A tryptophan lay at the heart of the site on this target, a lysozyme from Alphaproteobacteria (the sequence may represent one domain of it). It sat in a loop with a phenylalanine close by, while the neighbouring helices contributed small residues and arginines. The binder was an antibody Fv, made of the variable domains of a heavy chain (HC) and a light chain (LC).

Target sequence: MSESACEDLLVADLPRYEQAVCRLISVPLSDPCFDALVSFTFNLGEGALQASTLRRLINAGRLDDCGSQFDRWVFAGARKLPGLVARRAAERAMWEMGLP

Starting binder: VH: EVQLVESGGGLVQPGGSLRLSCAASGFTFSDDAMTWVRQAPGKGLEWVSVIDKDGSTNYADSVKGRFTISRHNSKNTLFLQMNSLRAEDTAVYYCARFFVMYSMDVWGQGTTVTVSS VL: DIQMTQSPSSLSASVGDRVTITCRASQSVDYIVNWYQQKPGKAPKLLIFAADELFTGAPSRFSGSGSGTDFTLTISSLQPEDFATYYCQQTYELPPLTFGQGTKLEIK

Backbone model:
Amino acid sequence: MSESACEDLLVADLPRYEQAVCRLISVPLSDPCFDALVSFTFNLGEGALQASTLRRLINAGRLDDCGSQFDRWVFAGARKLPGLVARRAAERAMWEMGLP
Amino acid sequence: EVQLVESGGGLVQPGGSLRLSCAASGFTFSDDAMTWVRQAPGKGLEWVSVIDKDGSTNYADSVKGRFTISRHNSKNTLFLQMNSLRAEDTAVYYCARFFVMYSMDVWGQGTTVTVSS
Amino acid sequence: DIQMTQSPSSLSASVGDRVTITCRASQSVDYIVNWYQQKPGKAPKLLIFAADELFTGAPSRFSGSGSGTDFTLTISSLQPEDFATYYCQQTYELPPLTFGQGTKLEIK
Repeated sequence: MSESACEDLLVADLPRYEQAVCRLISVPLSDPCFDALVSFTFNLGEGALQASTLRRLINAGRLDDCGSQFDRWVFAGARKLPGLVARRAAERAMWEMGLP
Repeated sequence: EVQLVESGGGLVQPGGSLRLSCAASGFTFSDDAMTWVRQAPGKGLEWVSVIDKDGSTNYADSVKGRFTISRHNSKNTLFLQMNSLRAEDTAVYYCARFFVMYSMDVWGQGTTVTVSS
Repeated sequence: DIQMTQSPSSLSASVGDRVTITCRASQSVDYIVNWYQQKPGKAPKLLIFAADELFTGAPSRFSGSGSGTDFTLTISSLQPEDFATYYCQQTYELPPLTFGQGTKLEIK
């Protein structure tokens, strides 16, 4: 969701995970960057985004440094899952597509 | 507030049985895998059992065949049925919620089980 | 089974000291190591997950590092409330999930 889209919508009108991203991220994001984080948060939960180095880098304005942070989140319990590897890679690609 | 509260601990003789309960509140219980961890007096932490969202379970070898983990999602309650108890099962038993990668972000206060003749 | 061996088993340090606790896995666990703090009579609290991710609400003086078999928890400037026992945990392989034996930190 772009900077404009987040500001144009009341947070309470967004689906749960879009609302969480808007609450946790303090910098403007392009639509692809926002969508990447919503996908991440839907899959891993709001608490994962909240605690992540990914969030800290984003809120520090270090958007170019975030790509590799997606790649770490590929375990379901004790198992590294090919589906999660692929999902994180797609989210990373979407994030990088949204960079200025 | 996210909270876990254990109950059901007590004094029991070797060979006896005990059922522990863990009441969950403040989160959607059915979304998360849950676990039991125990700590013998003066000792470290020992993982006991896990139950995943789909009901699949795993156990430490020391309790397999004697302990049964279960969950009742509509009542937000986790259970540990402990049969054939031994002195070495004496411990504080904690329930915990899994966060990502099986880290344990919410713990109960613990309930004490003492197995003594 | 993967064993996690902590060093030291106990240590004494002064307020303001930099403290380092290590944890060694008997085989590679990638970065899938968590750290917990436990005060006497209390349940453990999650400090660090995935080797180096600081859990929400944990003080910023705590940091974690490592991958493979060797992991470190560092307290940059020890505070009186950091008197506790610290446990590492691997969650790379299940069953079992394995904790280290603990490191008791005492304030001089």

Nothing here was measured: the structures were computed, and every effect on binding is a prediction, at best a reasonable guess. Numbering runs sequentially along each chain and follows no antibody convention. Binder residues carry the prefix HC or LC, and unprefixed residues belong to the target.

In the starting model, CDR-H3 stretched across the site, with HC Phe99 on Gly47 and Ala48, HC Val100 and HC Met101 on Trp73, and HC Tyr102 on Gly77 and Ala78. LC Phe49 lay against Ala51 and Trp73, while LC Tyr31, LC Ile32 and LC Tyr92 gathered around Phe75. CDR-L2 supplied most of the polar contacts, reaching Thr53, Arg56 and Arg72. Each mutant was made from the best design so far, the incumbent, and compared with it.

Introducing LC Tyr92Thr into the binder decreased its predicted affinity for the target. The tyrosine, in CDR-L3, had rested against Phe75, whereas the shorter threonine only grazed Ala78. HC Met101 picked up a contact with Phe75, but this apparently did not make up for removing an aromatic ring from the edge of the site. The starting design remained the incumbent.

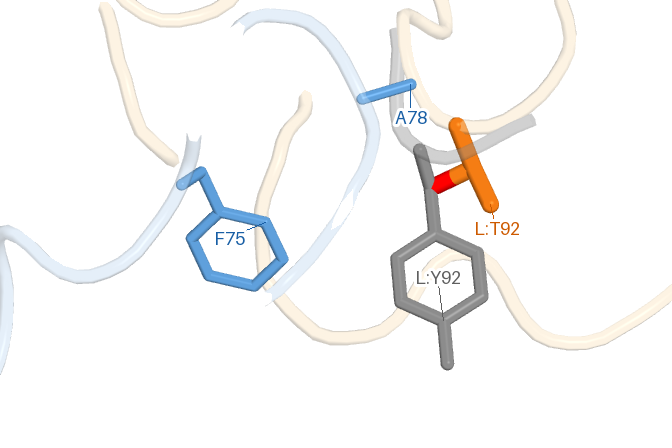
LC Tyr92Thr is shown near Phe75 and Ala78, with the old side chain in gray, the new one in orange and the target's residues in blue. Throughout, dashed lines are the polar contacts of just the one model drawn; the discussion ignores those that don't recur across predictions.

The LC Thr91Asn variant was predicted to bind much worse. This CDR-L3 threonine made only glancing contact with Gly77 and Ala78, yet with asparagine in its place the binder could not be positioned reliably on the target. So light a contact hardly explains the loss. The branched threonine may have helped to shape its loop, and it was retained.

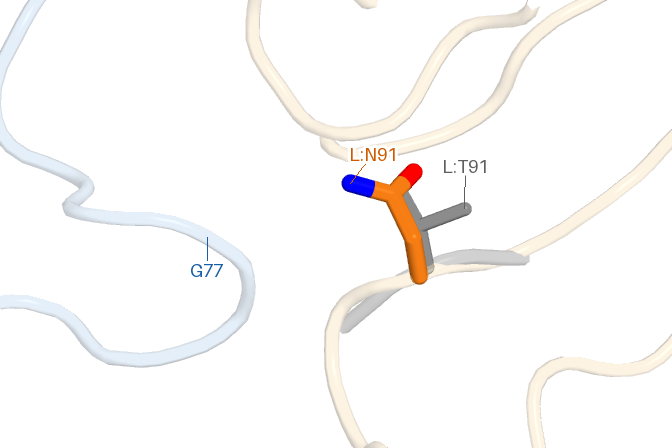
LC Thr91Asn is shown beside Gly77.

LC Ala50Glu greatly weakened predicted binding. The alanine, in CDR-L2, had formed a hydrogen bond to Arg72 through its backbone, and the mutant yielded no dependable model of the complex. A glutamate might seem a natural partner for an arginine, but a backbone that approaches so closely may leave little room for a long, charged side chain. The edit was discarded.

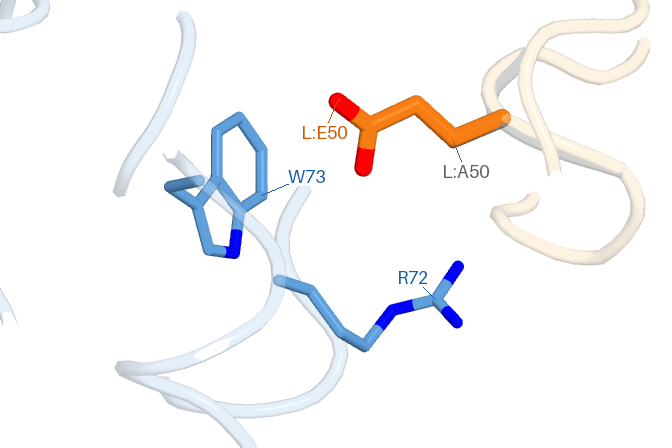
LC Ala50Glu, laid onto the earlier design's pose, is shown with Arg72 and Trp73.

The HC Met101Phe change helped binding in the prediction. Methionine at this CDR-H3 position had contacted only Trp73, whereas phenylalanine reached both Trp73 and Phe75. A flat, rigid ring offers a broad nonpolar surface, which probably suited these aromatic neighbours better than a slender, flexible chain did. This mutant became the incumbent.

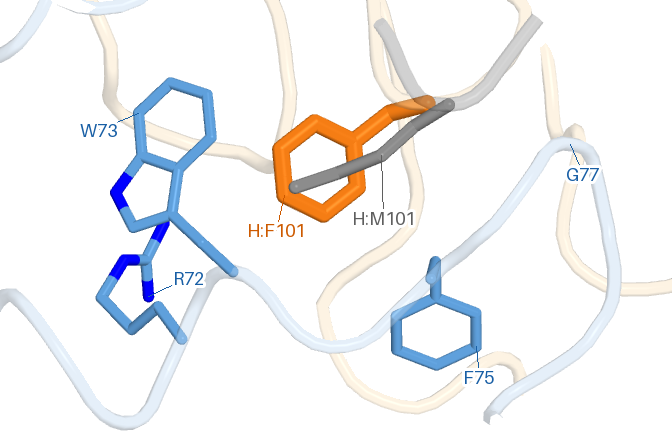
HC Met101Phe is shown among Arg72, Trp73, Phe75 and Gly77.

For the LC Phe55Lys variant, binding was expected to be far weaker than the incumbent's. Neither residue at this CDR-L2 position touched the target consistently, so the contacts gave no explanation. The phenylalanine may have supported the antibody's own structure, or the added positive charge may have been unwelcome near an arginine-bearing site. The phenylalanine stayed.

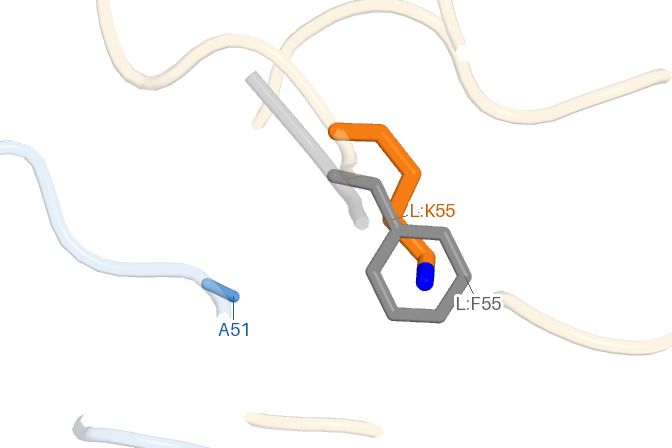
LC Phe55Lys is shown with Ala51.

Following LC Phe49Tyr, the binder was predicted to bind much more weakly. This framework phenylalanine had nestled against Ala51 and Trp73, and the tyrosine mutant found no convincing placement on the target. The two residues differ by just a hydroxyl group, which suggests a snug, nonpolar space with no room or hydrogen-bonding partner for it. The edit was rejected.

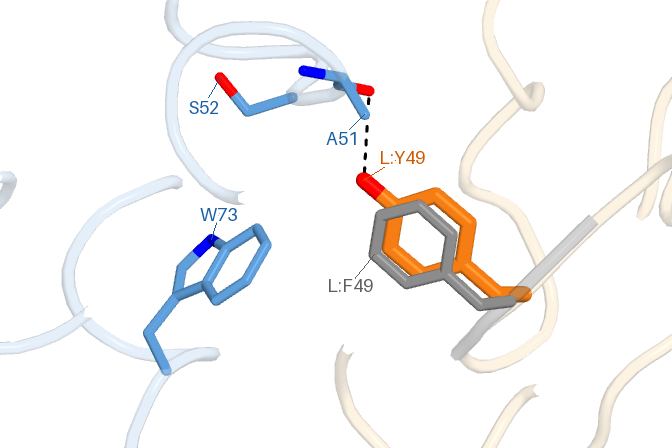
LC Phe49Tyr is shown near Ala51, Ser52 and Trp73.

Introducing LC Tyr92Phe left the predicted affinity about unchanged. The new ring no longer leaned on Phe75 and merely brushed Ala78, much as threonine had done, but this time without a clear penalty. The Phe75 contact alone therefore could not account for the preferences at this position. The ring's size and shape seemed to matter more than its hydroxyl. With nothing gained, the incumbent kept its tyrosine.

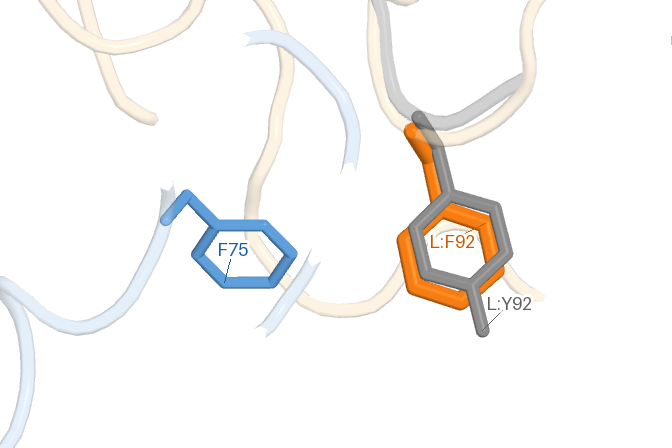
LC Tyr92Phe is shown next to Phe75.

The HC Phe101Ile variant bound far worse in the prediction. Where phenylalanine had spanned Trp73 and Phe75, isoleucine left the binder without a well-defined position on the target. Since methionine had been tolerated here, hydrophobicity alone was evidently not enough. Isoleucine is shorter than either and branches next to the backbone, so it may have fallen short of the target's rings or strained the loop. Phenylalanine was kept.

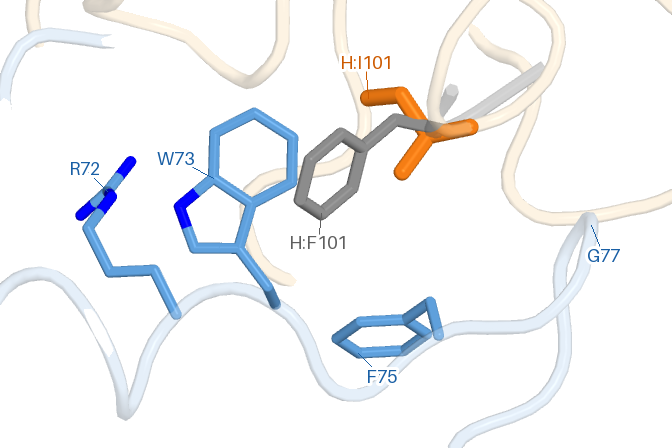
HC Phe101Ile is shown with Arg72, Trp73, Phe75 and Gly77.

LC Asp52Gln greatly improved predicted binding. The aspartate, in CDR-L2, had formed a salt bridge with Arg72, and the neutral glutamine lay against that arginine instead. Next door, LC Glu53 gained a contact with Trp73, while HC Phe99 lost one with Ala51. Because LC Glu53 already paired with Arg72, a second carboxylate may have added little while costing much to strip of water. A salt bridge is thus not always worth keeping. This mutant became the incumbent.

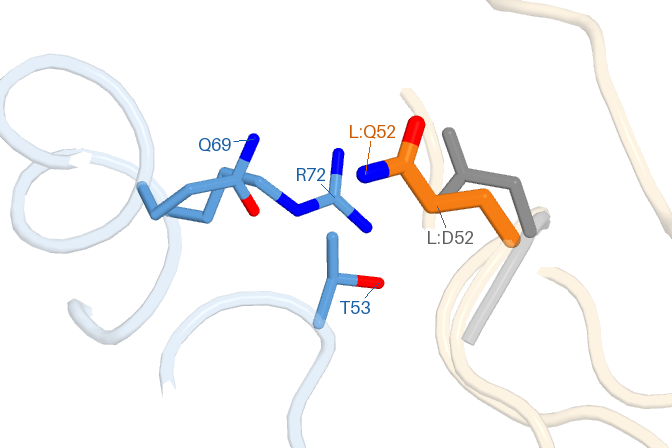
LC Asp52Gln is shown near Thr53, Gln69 and Arg72.

The LC Leu54Tyr change hurt predicted binding. The leucine, also in CDR-L2, had both lain against Arg56 and hydrogen-bonded to it through the backbone. Tyrosine preserved the side-by-side contact but lost the hydrogen bond, perhaps because its larger ring pushed the arginine or the loop out of position. A side-chain edit can disturb a backbone interaction in this way. Leucine was retained.

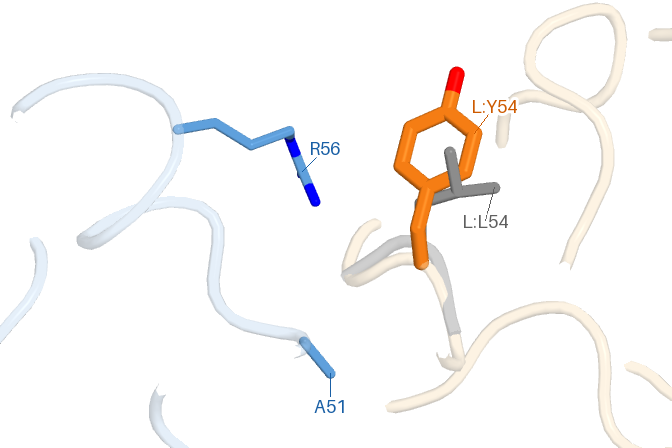
LC Leu54Tyr is shown with Ala51 and Arg56.

For the HC Phe98Leu + LC Ile32Val variant, binding was expected to be stronger than the incumbent's. HC position 98, in CDR-H3, had no persistent contact with the target before or after. In CDR-L1, the valine touched Phe75 just as the isoleucine had, and elsewhere HC Tyr102 lost its contact with Ala78. These contacts did not explain the gain. Smaller side chains may have let the loops settle more comfortably, but neither edit was tested alone, so neither could be credited. Both were carried forward in the new incumbent.

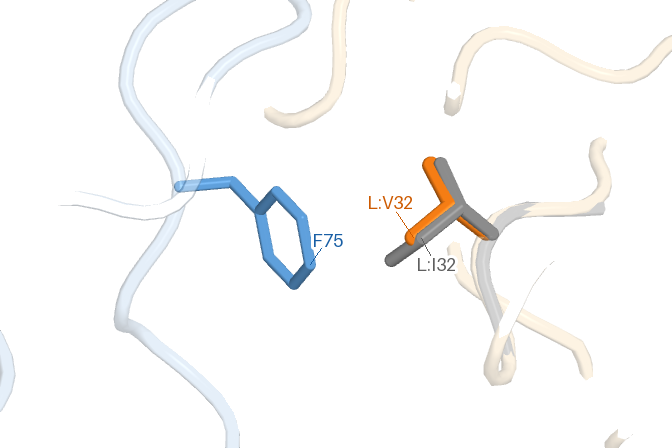
LC Ile32Val is shown beside Phe75.

Following HC Tyr102Glu, the binder was predicted to bind far more weakly. The tyrosine, in CDR-H3, had rested on Gly77. Glutamate touched both Gly77 and Ala78 and added a hydrogen bond to the Gly77 backbone, so the extra contacts were no guide to the outcome. Glycine leaves a flat surface that a ring can cover, and a carboxylate there probably gave up more hydration than the hydrogen bond repaid. The incumbent stood.

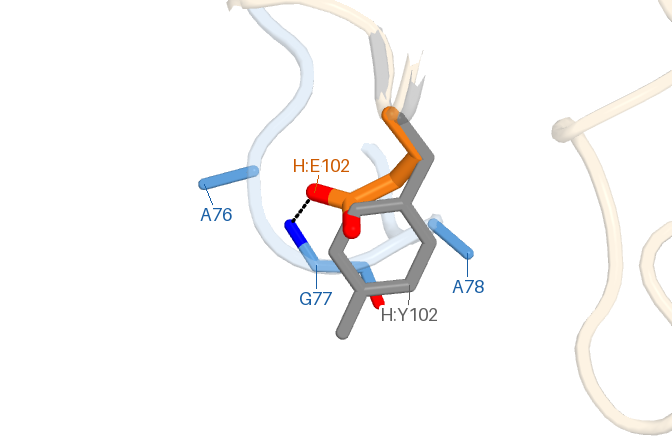
HC Tyr102Glu is shown along Ala76, Gly77 and Ala78.

Introducing HC Phe99Glu + HC Phe101Leu sharply decreased the predicted affinity. The ring of HC Phe99 had covered Gly47 and Ala48, and that of HC Phe101 had met Trp73 and Phe75. With both gone, no trustworthy complex emerged. A charge facing small nonpolar residues and the loss of an aromatic partner for the tryptophan were both plausible causes, and this mutant could not separate them. Neither edit was kept.

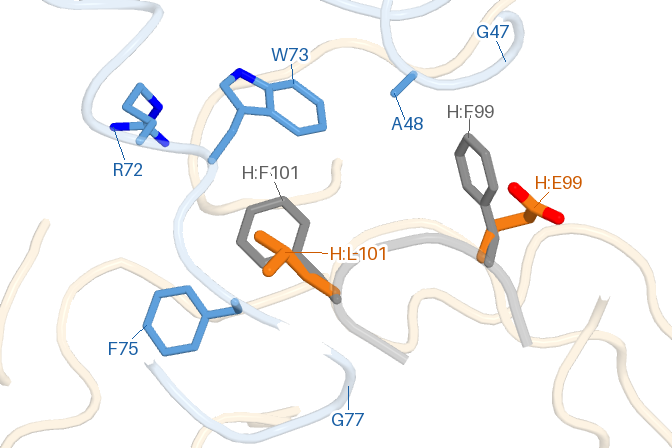
HC Phe99Glu + HC Phe101Leu is shown with Gly47, Ala48, Arg72, Trp73, Phe75 and Gly77.

The LC Tyr92Trp variant was predicted to bind worse. Tryptophan maintained the contact with Phe75, and HC Tyr102 regained its contact with Ala78, so no lost interaction accounted for the result. Taken with the threonine and phenylalanine mutants, this suggested a preference of size: a six-membered ring suited the position, whereas threonine was too small and the fused rings of tryptophan too bulky. Tyrosine stayed in place.

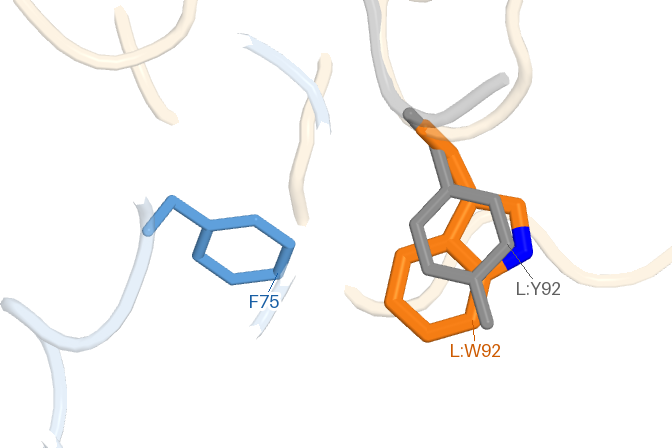
LC Tyr92Trp is shown against Phe75.

LC Val32Trp + LC Phe49Ile severely weakened predicted binding. The valine had touched Phe75 and the phenylalanine had touched Ala51 and Trp73, but the mutant's placement was too uncertain for new contacts to be assigned. Tryptophan may have crowded a position that had accommodated valine and isoleucine, or the loss of the ring may have left a gap beside Trp73. Either could have been responsible, and both edits were dropped.

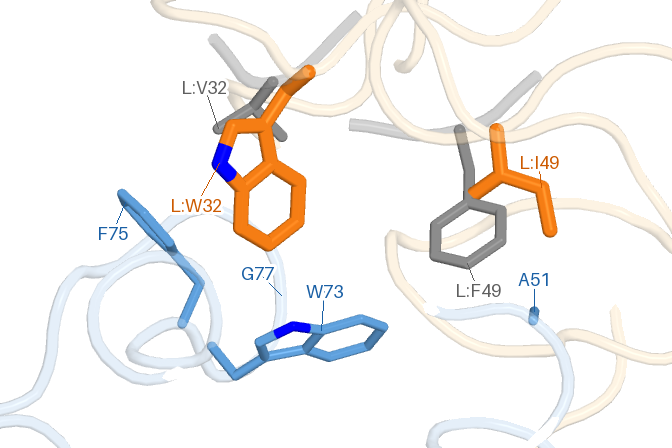
LC Val32Trp + LC Phe49Ile is shown among Ala51, Trp73, Phe75 and Gly77.

The HC Tyr102His change hurt binding in the prediction. Histidine lay on Gly77 as tyrosine had, so the contacts alone did not distinguish them. Its smaller, more polar ring presumably covered this flat patch less well. The penalty was milder than that of glutamate, consistent with a preference for a broad, uncharged ring. The incumbent was unchanged.

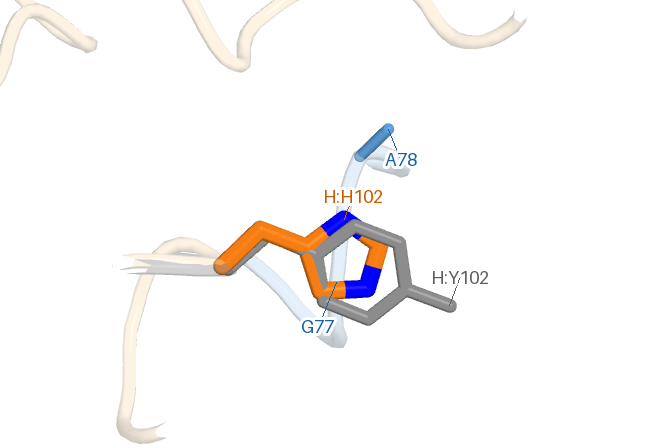
HC Tyr102His is shown near Gly77 and Ala78.

The best design overall therefore carried HC Phe98Leu + HC Met101Phe + LC Ile32Val + LC Asp52Gln. It was predicted to bind far better than the starting design, and its interface was modelled with confidence.

Final binder: VH: EVQLVESGGGLVQPGGSLRLSCAASGFTFSDDAMTWVRQAPGKGLEWVSVIDKDGSTNYADSVKGRFTISRHNSKNTLFLQMNSLRAEDTAVYYCARLFVFYSMDVWGQGTTVTVSS VL: DIQMTQSPSSLSASVGDRVTITCRASQSVDYVVNWYQQKPGKAPKLLIFAAQELFTGAPSRFSGSGSGTDFTLTISSLQPEDFATYYCQQTYELPPLTFGQGTKLEIK

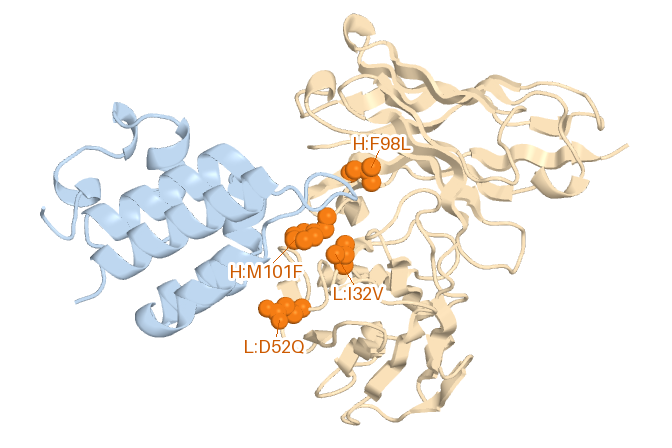
The whole final complex is shown with the target in pale blue, the binder in pale orange and the side chains that differ from the start as orange spheres.

Against this target, the predictions favored a closely fitted, largely aromatic surface around Trp73 and Phe75. Phenylalanine was preferred at HC 101, where it met both rings, and at LC 49, where even an added hydroxyl was costly. Tyrosine was preferred at HC 102 over Gly77, and either tyrosine or phenylalanine served at LC 92. HC Phe99, HC Val100, LC Tyr31 and LC Val32 completed this surface, although their individual contributions were not isolated.

Around Arg72, the predictions favored small alanine at LC 50 and neutral glutamine at LC 52, alongside the untested LC Glu53, which supplied the salt bridge and hydrogen-bonded to Thr53. They also favored keeping LC Leu54, LC Phe55 and LC Thr91, even though none made a firm contact in the final model. The choices to avoid were new charges at LC 50, LC 55 or HC 102, isoleucine at HC 101, and extra bulk at LC 54 or LC 92. Throughout, a side chain's size and polarity seemed a better guide to predicted binding than whether it added a contact.